A glutamate on one of the target's helices lies at the heart of this site, within reach of both chains of an antibody Fv. The target is the N-terminal domain of a molybdenum-binding protein from Coriobacteriia.

Target sequence: MSELANLKPTIRLSIMNPDSESGSLFGRGIANLCLGVRETGSLNASAKGMGMAYSKAWRIVKDTEAALGIQLLDRDGAHGSTLTEAGDKLLDAYVAIDKKLQEDAEKEFARILG

Starting Fv: VH: QVQLQESGPGLVKPSETLSLTCTVSGFISGYSFYHWVRQAPGKGLEWLGVIPALTPAVYNTPFTSRLTISVDTSKNQFSLKLSSVTAADTAVYYCARTDSRSNTHWGQGTLVTVSS VL: EIVLTQSPDFQSVTPKEKVTITCRASQSVGRALHWYQQKPDQSPKLLIKHASTLISGIPSRFSGSGSGTDFTLTINSLEAEDAATYYCQQSYDFRTTFGQGTKLEIK

Modelled complex:
């Protein structure tokens, strides 16, 4: 009983296109890349901040865009990257839902054990 | 509204490790960036490092050999350890949080004096 | 390292005047440039994010402009409460740097 008191549940949210045959999802990895783009204006900087090669970050973005059928980044030329309107909305939804689910999971875990 | 509070010893001896903790009033978000910044008396702001979205920390280059930033999500805390301190490390130390919308909020700061 | 150089270091100004503070980056930071106000014995307060976006709750007399390497913070009608030190800060590559600061005093 006392050993369970220090446990907390964790949630891993992913957003998918149900009509897609691809296995690629909008999960934590792509969400973190998008957050870095929002903060820095650069996918390269975002990837570097995550300890990820730029070529890998680019592949993740393109695979996710293809799987979802939406464009997440605006490739607005030589000056960097920004989130598209759809990318902004999806990222905000992802963050909000993930926070709510985590809060609810912790509450329910405590309720069930208590 | 998220609140941040620094805590730790105000006095540290030279050559020892400075250890500070920042307590976040909500919980540590995987979608936020958590910073440590310091300000020596009468001087400007000096960024020490950031831990973005619960991934490995990025440190200011002069500190890479002495500085560790870590997160304890179960306690809603992130921490700073700065080893081998000297009088030059005397400063007010701030923690700060940049949220997913790029809004940044700061703790009140805590003075750490390095003196024998 | 991306160096941010502010100008001026210090300015003594009369209330109601327009104040302009500049920040020059040693290499392009795009629009990843932010402005802070710090009063004595207080923590920094974010005024403007991403060069020109005013933070909620900050008076509209504050504005920011610029991109790339040259940025400006403007206070259009200085109030006594605006006496503070102002810093620019870049977040382009996560190895954040700050400008050296600009201290504003009221005459």
């Amino acid at each position: 009983m006392s050993e369970l008191a220090n446990l907390k549940p964790t949630i891993r949210l992913s957003i998918m296109n149900p009509d897609s045959e691809s296995g690629s999802l909008f999960g934590r990895g792509i969400a973190n890349l998008c957050l870095g783009v929002r903060e820095t204006g650069s996918l390269n900087a975002s990837a570097k901040g995550m300890g990820m090669a730029y070529s890998k970050a680019w592949r993740i973005v393109k695979d996710t865009e293809a799987a979802l059928g939406i464009q997440l980044l605006d490739r607005d030329g030589a000056h960097g990257s920004t989130l598209t309107e759809a990318g902004d909305k999806l990222l905000d939804a992802y963050v909000a839902i993930d926070k709510k689910l985590q809060e609810d999971a912790e509450k329910e875990f405590a309720r069930i054990l208590g | 509204q998220v609140q941040l509070q620094e805590s730790g010893p105000g006095l540290v001896k030279p050559s020892e490790t400075l250890s500070l903790t920042c307590t976040v009033s909500g919980f540590i978000s995987g979608y936020s960036f958590y910073h440590w910044v310091r300000q020596a008396p009468g001087k400007g702001l000096e960024w020490l490092g950031v831990i973005p979205a619960l991934t490995p920390a990025v440190y200011n280059t002069p500190f890479t050999s002495r500085l560790t930033i870590s997160v304890d999500t179960s306690k809603n805390q992130f921490s700073l350890k700065l080893s081998s301190v000297t009088a030059a490390d005397t400063a007010v130390y701030y923690c700060a949080r940049t949220d997913s919308r790029s809004n940044t909020h700061w703790g009140q700061g805590t003075l750490v004096t390095v003196s024998s | 390292e991306i160096v941010l150089t502010q100008s001026p270091d210090f300015q003594s100004v009369t209330p109601k005047e327009k104040v302009t503070i500049t920040c020059r980056a040693s290499q392009s930071v795009g629009r990843a440039l932010h402005w802070y106000q710090q009063k004595p014995d207080q923590s920094p307060k974010l005024l403007i994010k991403h060069a020109s976006t005013l933070i909620s709750g900050i008076p509209s007399r504050f504005s920011g402009s610029g991109s790339g390497t040259d940025f400006t913070l403007t206070i259009n009608s200085l109030e006594a409460e605006d006496a503070a030190t102002y810093y620019c800060q870049q977040s382009y590559d996560f190895r954040t740097t700050f400008g050296q600061g600009t201290k504003l005093e009221i005459k």

All structures, and all verdicts on whether a mutation helps, harms or spares binding, are computed rather than measured. Binder residues are marked HC (heavy chain) or LC (light chain), and unmarked residues are the target's. Numbering is sequential along each chain and follows no antibody scheme.

## Design 1: LC Y92R

Arginine replaces a CDR-L3 tyrosine that rests against S42. Once LC Y92R is introduced, the predicted interaction strengthens over the start, and this design becomes the incumbent. The arginine hydrogen-bonds to the backbone of T40, G41 and H79, probably because its long reach and branched tip suit exposed carbonyls.

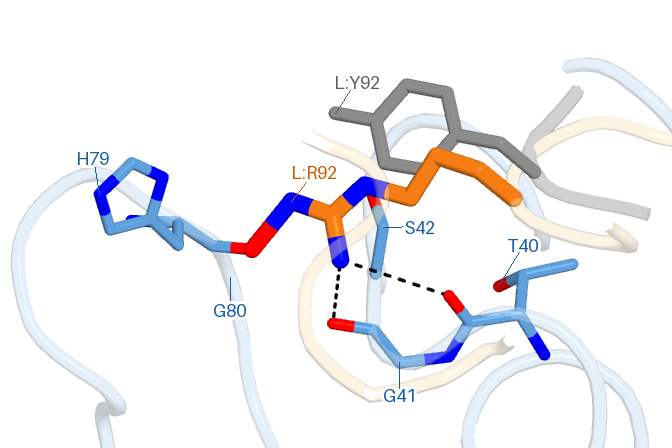
LC Y92R, with the old side chain gray, the new one orange, and target residues including T40, G41 and H79 blue. Each close-up shows one of several predicted models, with close polar atoms joined by dashes; only those that persist from model to model count as bonds in the text.

## Design 2: LC R92T

Threonine replaces the arginine bonded to T40, G41 and H79. Versus the incumbent, this variant is predicted to be the weaker binder. Threonine only grazes T40 and A45, and LC H50 and LC S91 lose hydrogen bonds to E39, so the cost may extend beyond the mutated position.

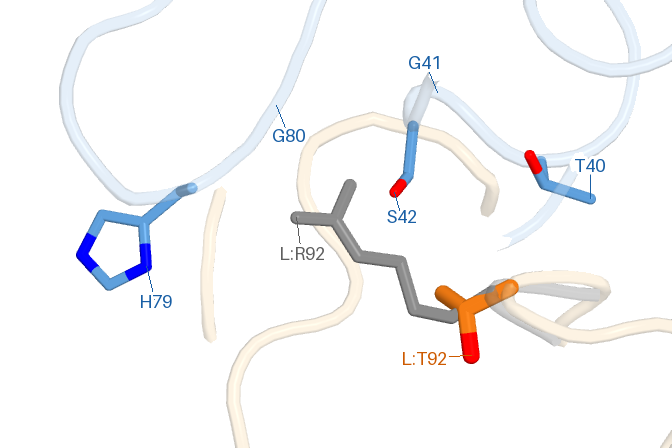
LC R92T beside T40, G41 and H79.

## Design 3: LC R92S

Serine takes the place of the same backbone-bonding arginine. Compared with the incumbent, LC R92S produces roughly equivalent computed binding, and arginine stays. Serine hardly reaches T40 and A45, but LC S91 keeps its bond to E39 and HC Y31 gains one to R28. These may compensate, though the local contacts do not explain why serine outdoes threonine.

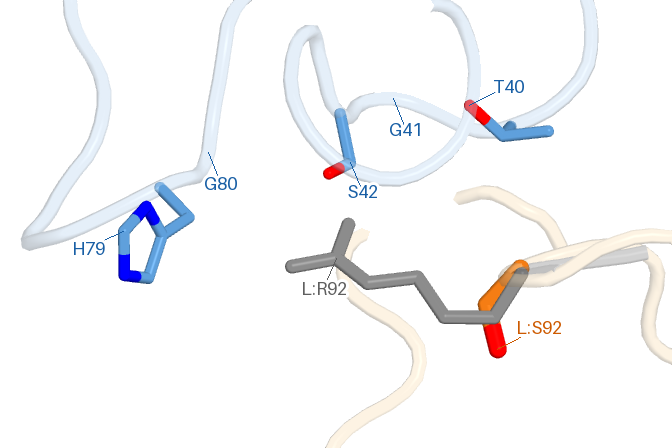
LC R92S near T40, S42 and H79.

## Design 4: HC S102Y

In CDR-H3, a serine hydrogen-bonded to E39 becomes tyrosine. According to the structural model, HC S102Y decreases binding relative to the incumbent. The ring lies against E39, which loses its side-chain bonds to both this position and LC S91. Packing is probably a poor substitute for hydrogen bonds around a carboxylate.

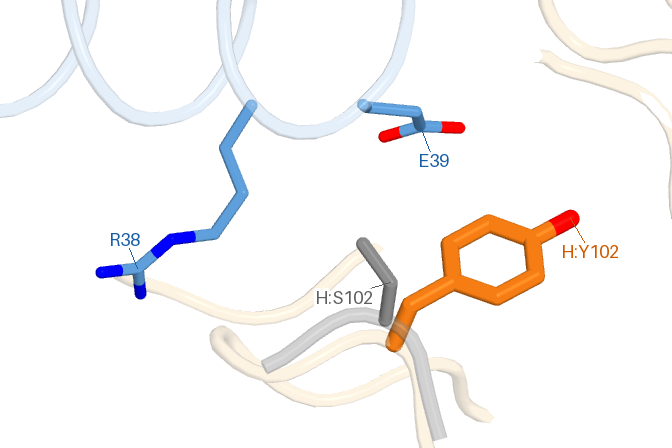
HC S102Y beside R38 and E39.

## Design 5: LC R92K

Lysine replaces the arginine that holds the backbone of T40, G41 and H79. The LC R92K variant is expected to bind worse than the incumbent. Lysine merely brushes T40 and S42, and the bonds from LC H50 and LC S91 to E39 are lost. Positive charge alone appears insufficient here.

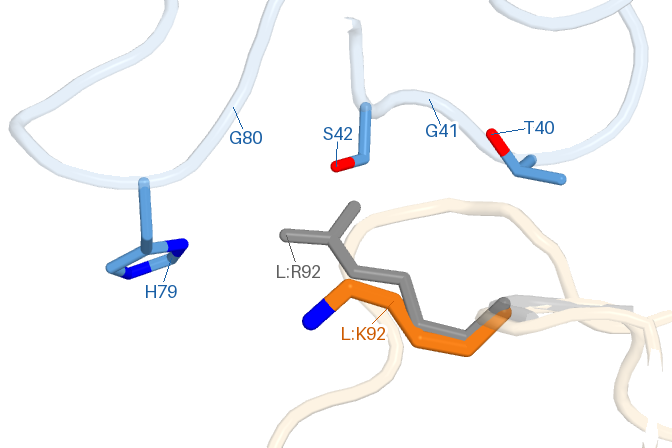
LC R92K with T40, G41 and S42.

## Design 6: HC S102F

Phenylalanine replaces the CDR-H3 serine bonded to E39. In this variant, predicted recognition of the target is poorer than in the incumbent. Like tyrosine, the ring leans on E39 and costs LC S91 its side-chain bond to it, suggesting that aromatic bulk disturbs this polar cluster.

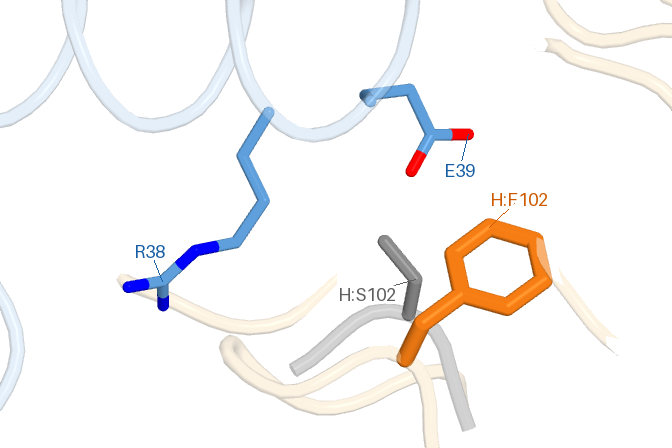
HC S102F next to R38 and E39.

## Design 7: LC F94T

A CDR-L3 phenylalanine lying against T40 and G49 becomes threonine. With LC F94T added to the incumbent, the modelled interaction weakens. Threonine makes only faint contact with G49, and LC R92 loses its bond to G41. The short side chain probably cannot cover the surface that the ring spans.

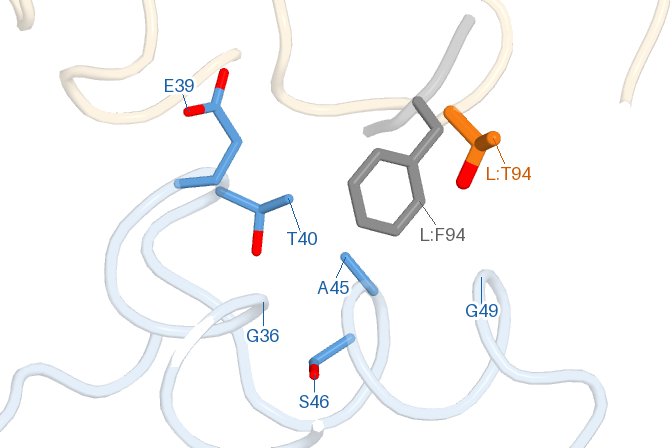
LC F94T among T40, A45, S46 and G49.

## Design 8: HC F33Y

This mutation adds a hydroxyl to a CDR-H1 phenylalanine that just reaches E39. Against the incumbent, the variant is predicted to be about as good a binder, and it is not carried forward. Tyrosine bonds to the G36 backbone and sits more snugly on E39. The gain may only repay the cost of stripping water from the hydroxyl.

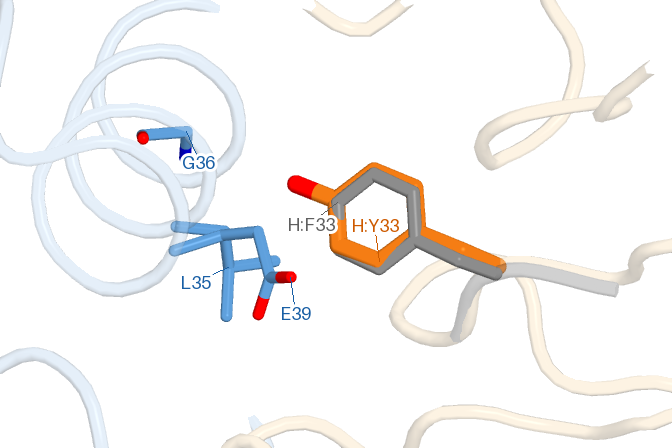
HC F33Y with L35, G36 and E39.

## Design 9: HC P52I

Isoleucine replaces a CDR-H2 proline with no lasting target contact. Compared with the incumbent, HC P52I produces far tighter predicted binding, and it joins LC Y92R in the new incumbent. Isoleucine settles against G49, while LC F94 gains contact with G36. Glycine leaves a helix surface open, which a branched nonpolar side chain may cover well. Removing proline could also let the loop adjust.

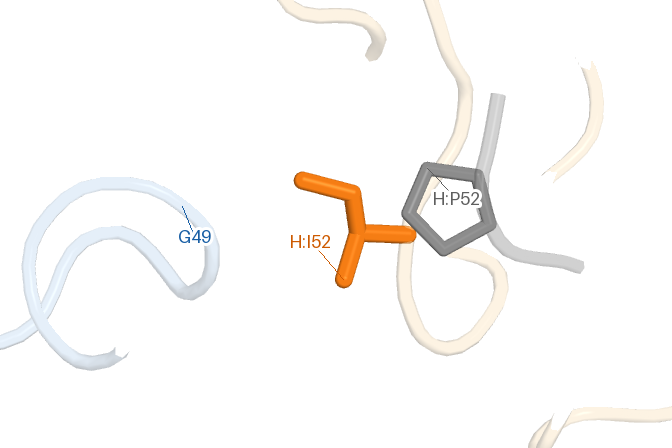
HC P52I beside G49.

## Design 10: LC R92T with HC I52

In the updated incumbent, threonine replaces an arginine that bonds to the T40 and G41 backbone and rests on S42. The model indicates that LC R92T greatly decreases binding. Threonine again skims T40 and A45, LC H50 loses its bond to E39, and LC F94 leaves G36. The isoleucine apparently cannot make up for these losses.

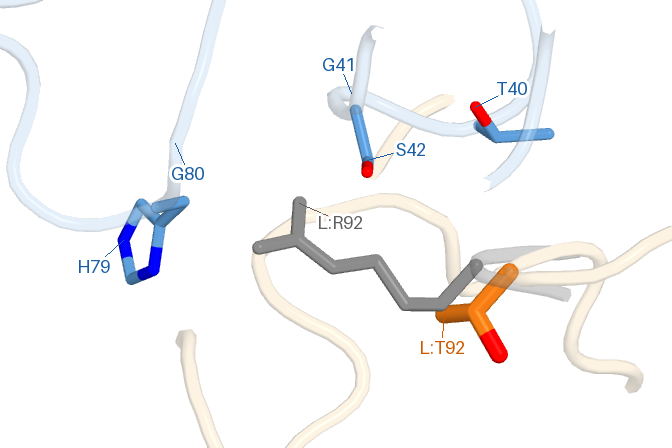
LC R92T near T40, G41 and S42.

## Design 11: HC R101K

Lysine replaces a CDR-H3 arginine that forms a salt bridge with D92 but sits near the like-charged R38. The variant is computed to bind about as well as the incumbent, which keeps its arginine. Lysine lies against D92 and preserves the bridge, so either cation seems adequate.

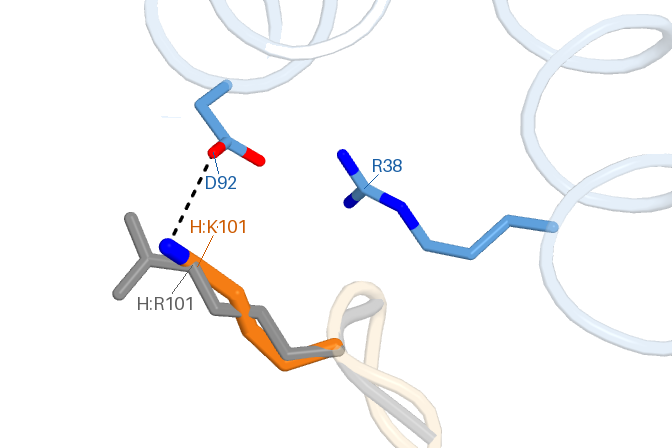
HC R101K with R38 and D92.

## Design 12: LC F94K

The phenylalanine covering G36, T40 and G49 becomes lysine. In this variant, modelled recognition of the target is far poorer than in the incumbent. Lysine touches G49 and bonds to its backbone, and HC T73 gains a bond to K8. However, HC I52 leaves G49, HC F33 leaves L35, and LC H50 loses its bond to E39. A charge here probably disrupts packing shared by both chains.

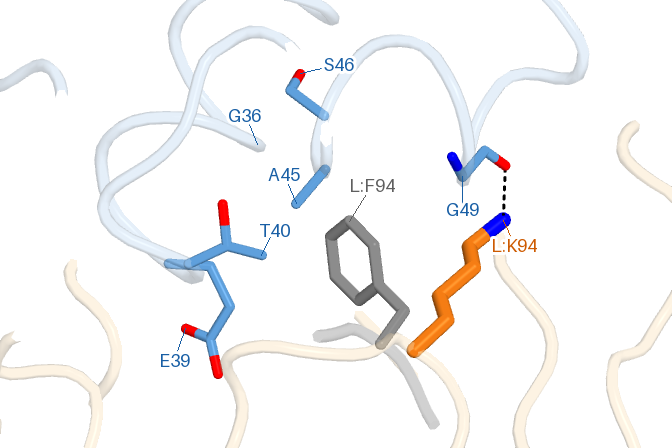
LC F94K among G36, T40 and G49.

## Design 13: HC P56N

Another CDR-H2 proline without a stable target contact becomes asparagine. Once HC P56N is introduced, the predicted interaction strengthens, and the mutation is added to the incumbent. Asparagine hydrogen-bonds to the G49 backbone, probably adding a polar anchor beside the packing of HC I52 and LC F94.

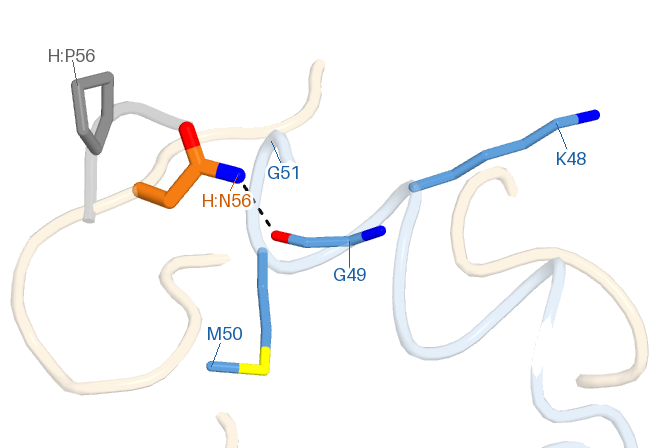
HC P56N near K48, G49, M50 and G51.

## Design 14: HC Y31R

Arginine replaces a CDR-H1 tyrosine that nestles among R28, L35, Y94, V95 and D98 and hydrogen-bonds to D98. According to the model, HC Y31R leaves binding essentially unaffected, and the incumbent stands. Arginine keeps contact with L35 and V95, bonds to N32 and forms a salt bridge with D98. These polar gains plausibly balance the lost ring packing.

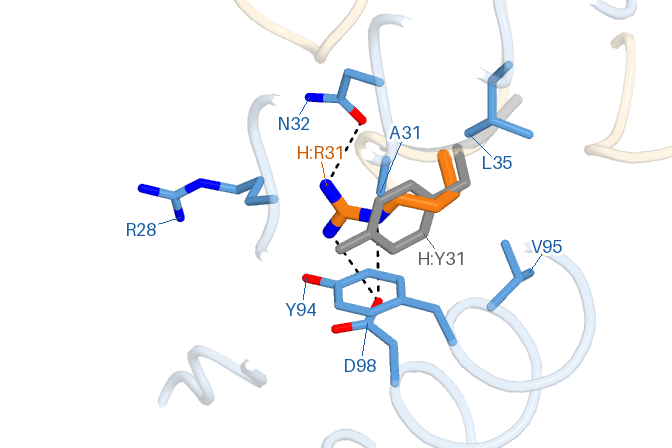
HC Y31R among N32, L35, V95 and D98.

## Design 15: HC I52H

Histidine replaces the isoleucine resting on G49. The HC I52H variant is predicted to bind far worse than the incumbent. Histidine contacts N32 instead, and HC Y31 also meets N32 while losing its bond to D98. The polar ring seems to abandon the glycine patch and unsettle CDR-H1.

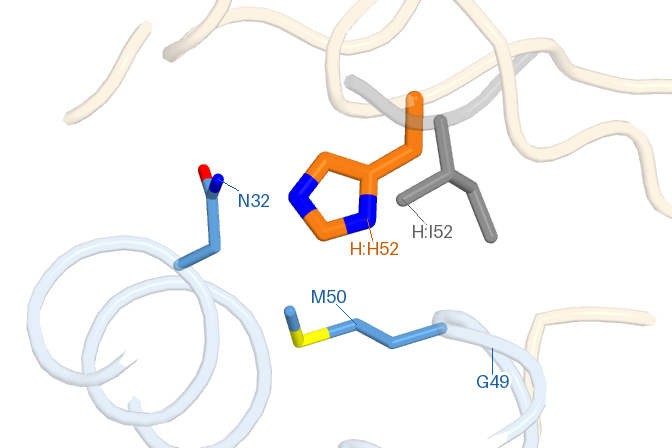
HC I52H with N32, G49 and M50.

## What the predictions favor

The best design combines LC Y92R, HC P52I and HC P56N. It is predicted to bind far better than the start, and its interface is modelled with confidence.

Final Fv: VH: QVQLQESGPGLVKPSETLSLTCTVSGFISGYSFYHWVRQAPGKGLEWLGVIIALTNAVYNTPFTSRLTISVDTSKNQFSLKLSSVTAADTAVYYCARTDSRSNTHWGQGTLVTVSS VL: EIVLTQSPDFQSVTPKEKVTITCRASQSVGRALHWYQQKPDQSPKLLIKHASTLISGIPSRFSGSGSGTDFTLTINSLEAEDAATYYCQQSRDFRTTFGQGTKLEIK

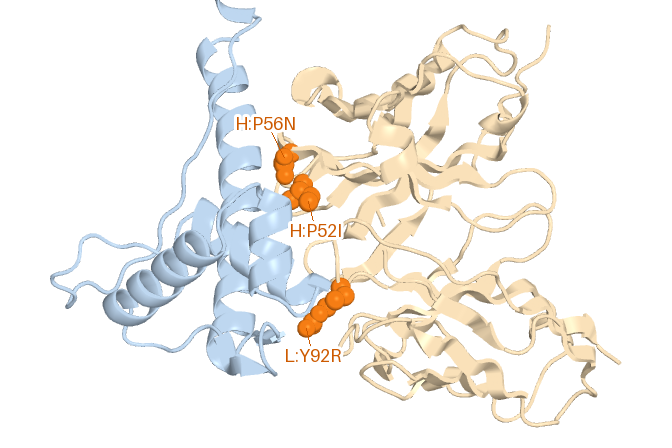
The final complex, with the target pale blue, the binder pale orange, and side chains that differ from the start as orange spheres.

Around E39, the predictions favor small hydrogen-bonding partners: HC S102 and LC S91 hold its side chain, while LC H50 holds its backbone. The helical surface at G36 and G49 calls for nonpolar cover from LC F94 and HC I52, with HC N56 bonding to the backbone alongside. At LC position 92, arginine reaches the backbone of T40 and G41, and only serine matches it among the alternatives tried.

The contacts with D92 and D98 look more tolerant. Arginine or lysine serves at HC position 101, and tyrosine or arginine at HC position 31. HC position 33 likewise accepts phenylalanine or tyrosine.

The predictions disfavor aromatic rings at HC position 102, histidine at HC position 52, and threonine or lysine at LC positions 92 and 94. Both original CDR-H2 prolines are better replaced. A new hydrogen bond is no guarantee of better predicted binding, especially when it costs packing around G49.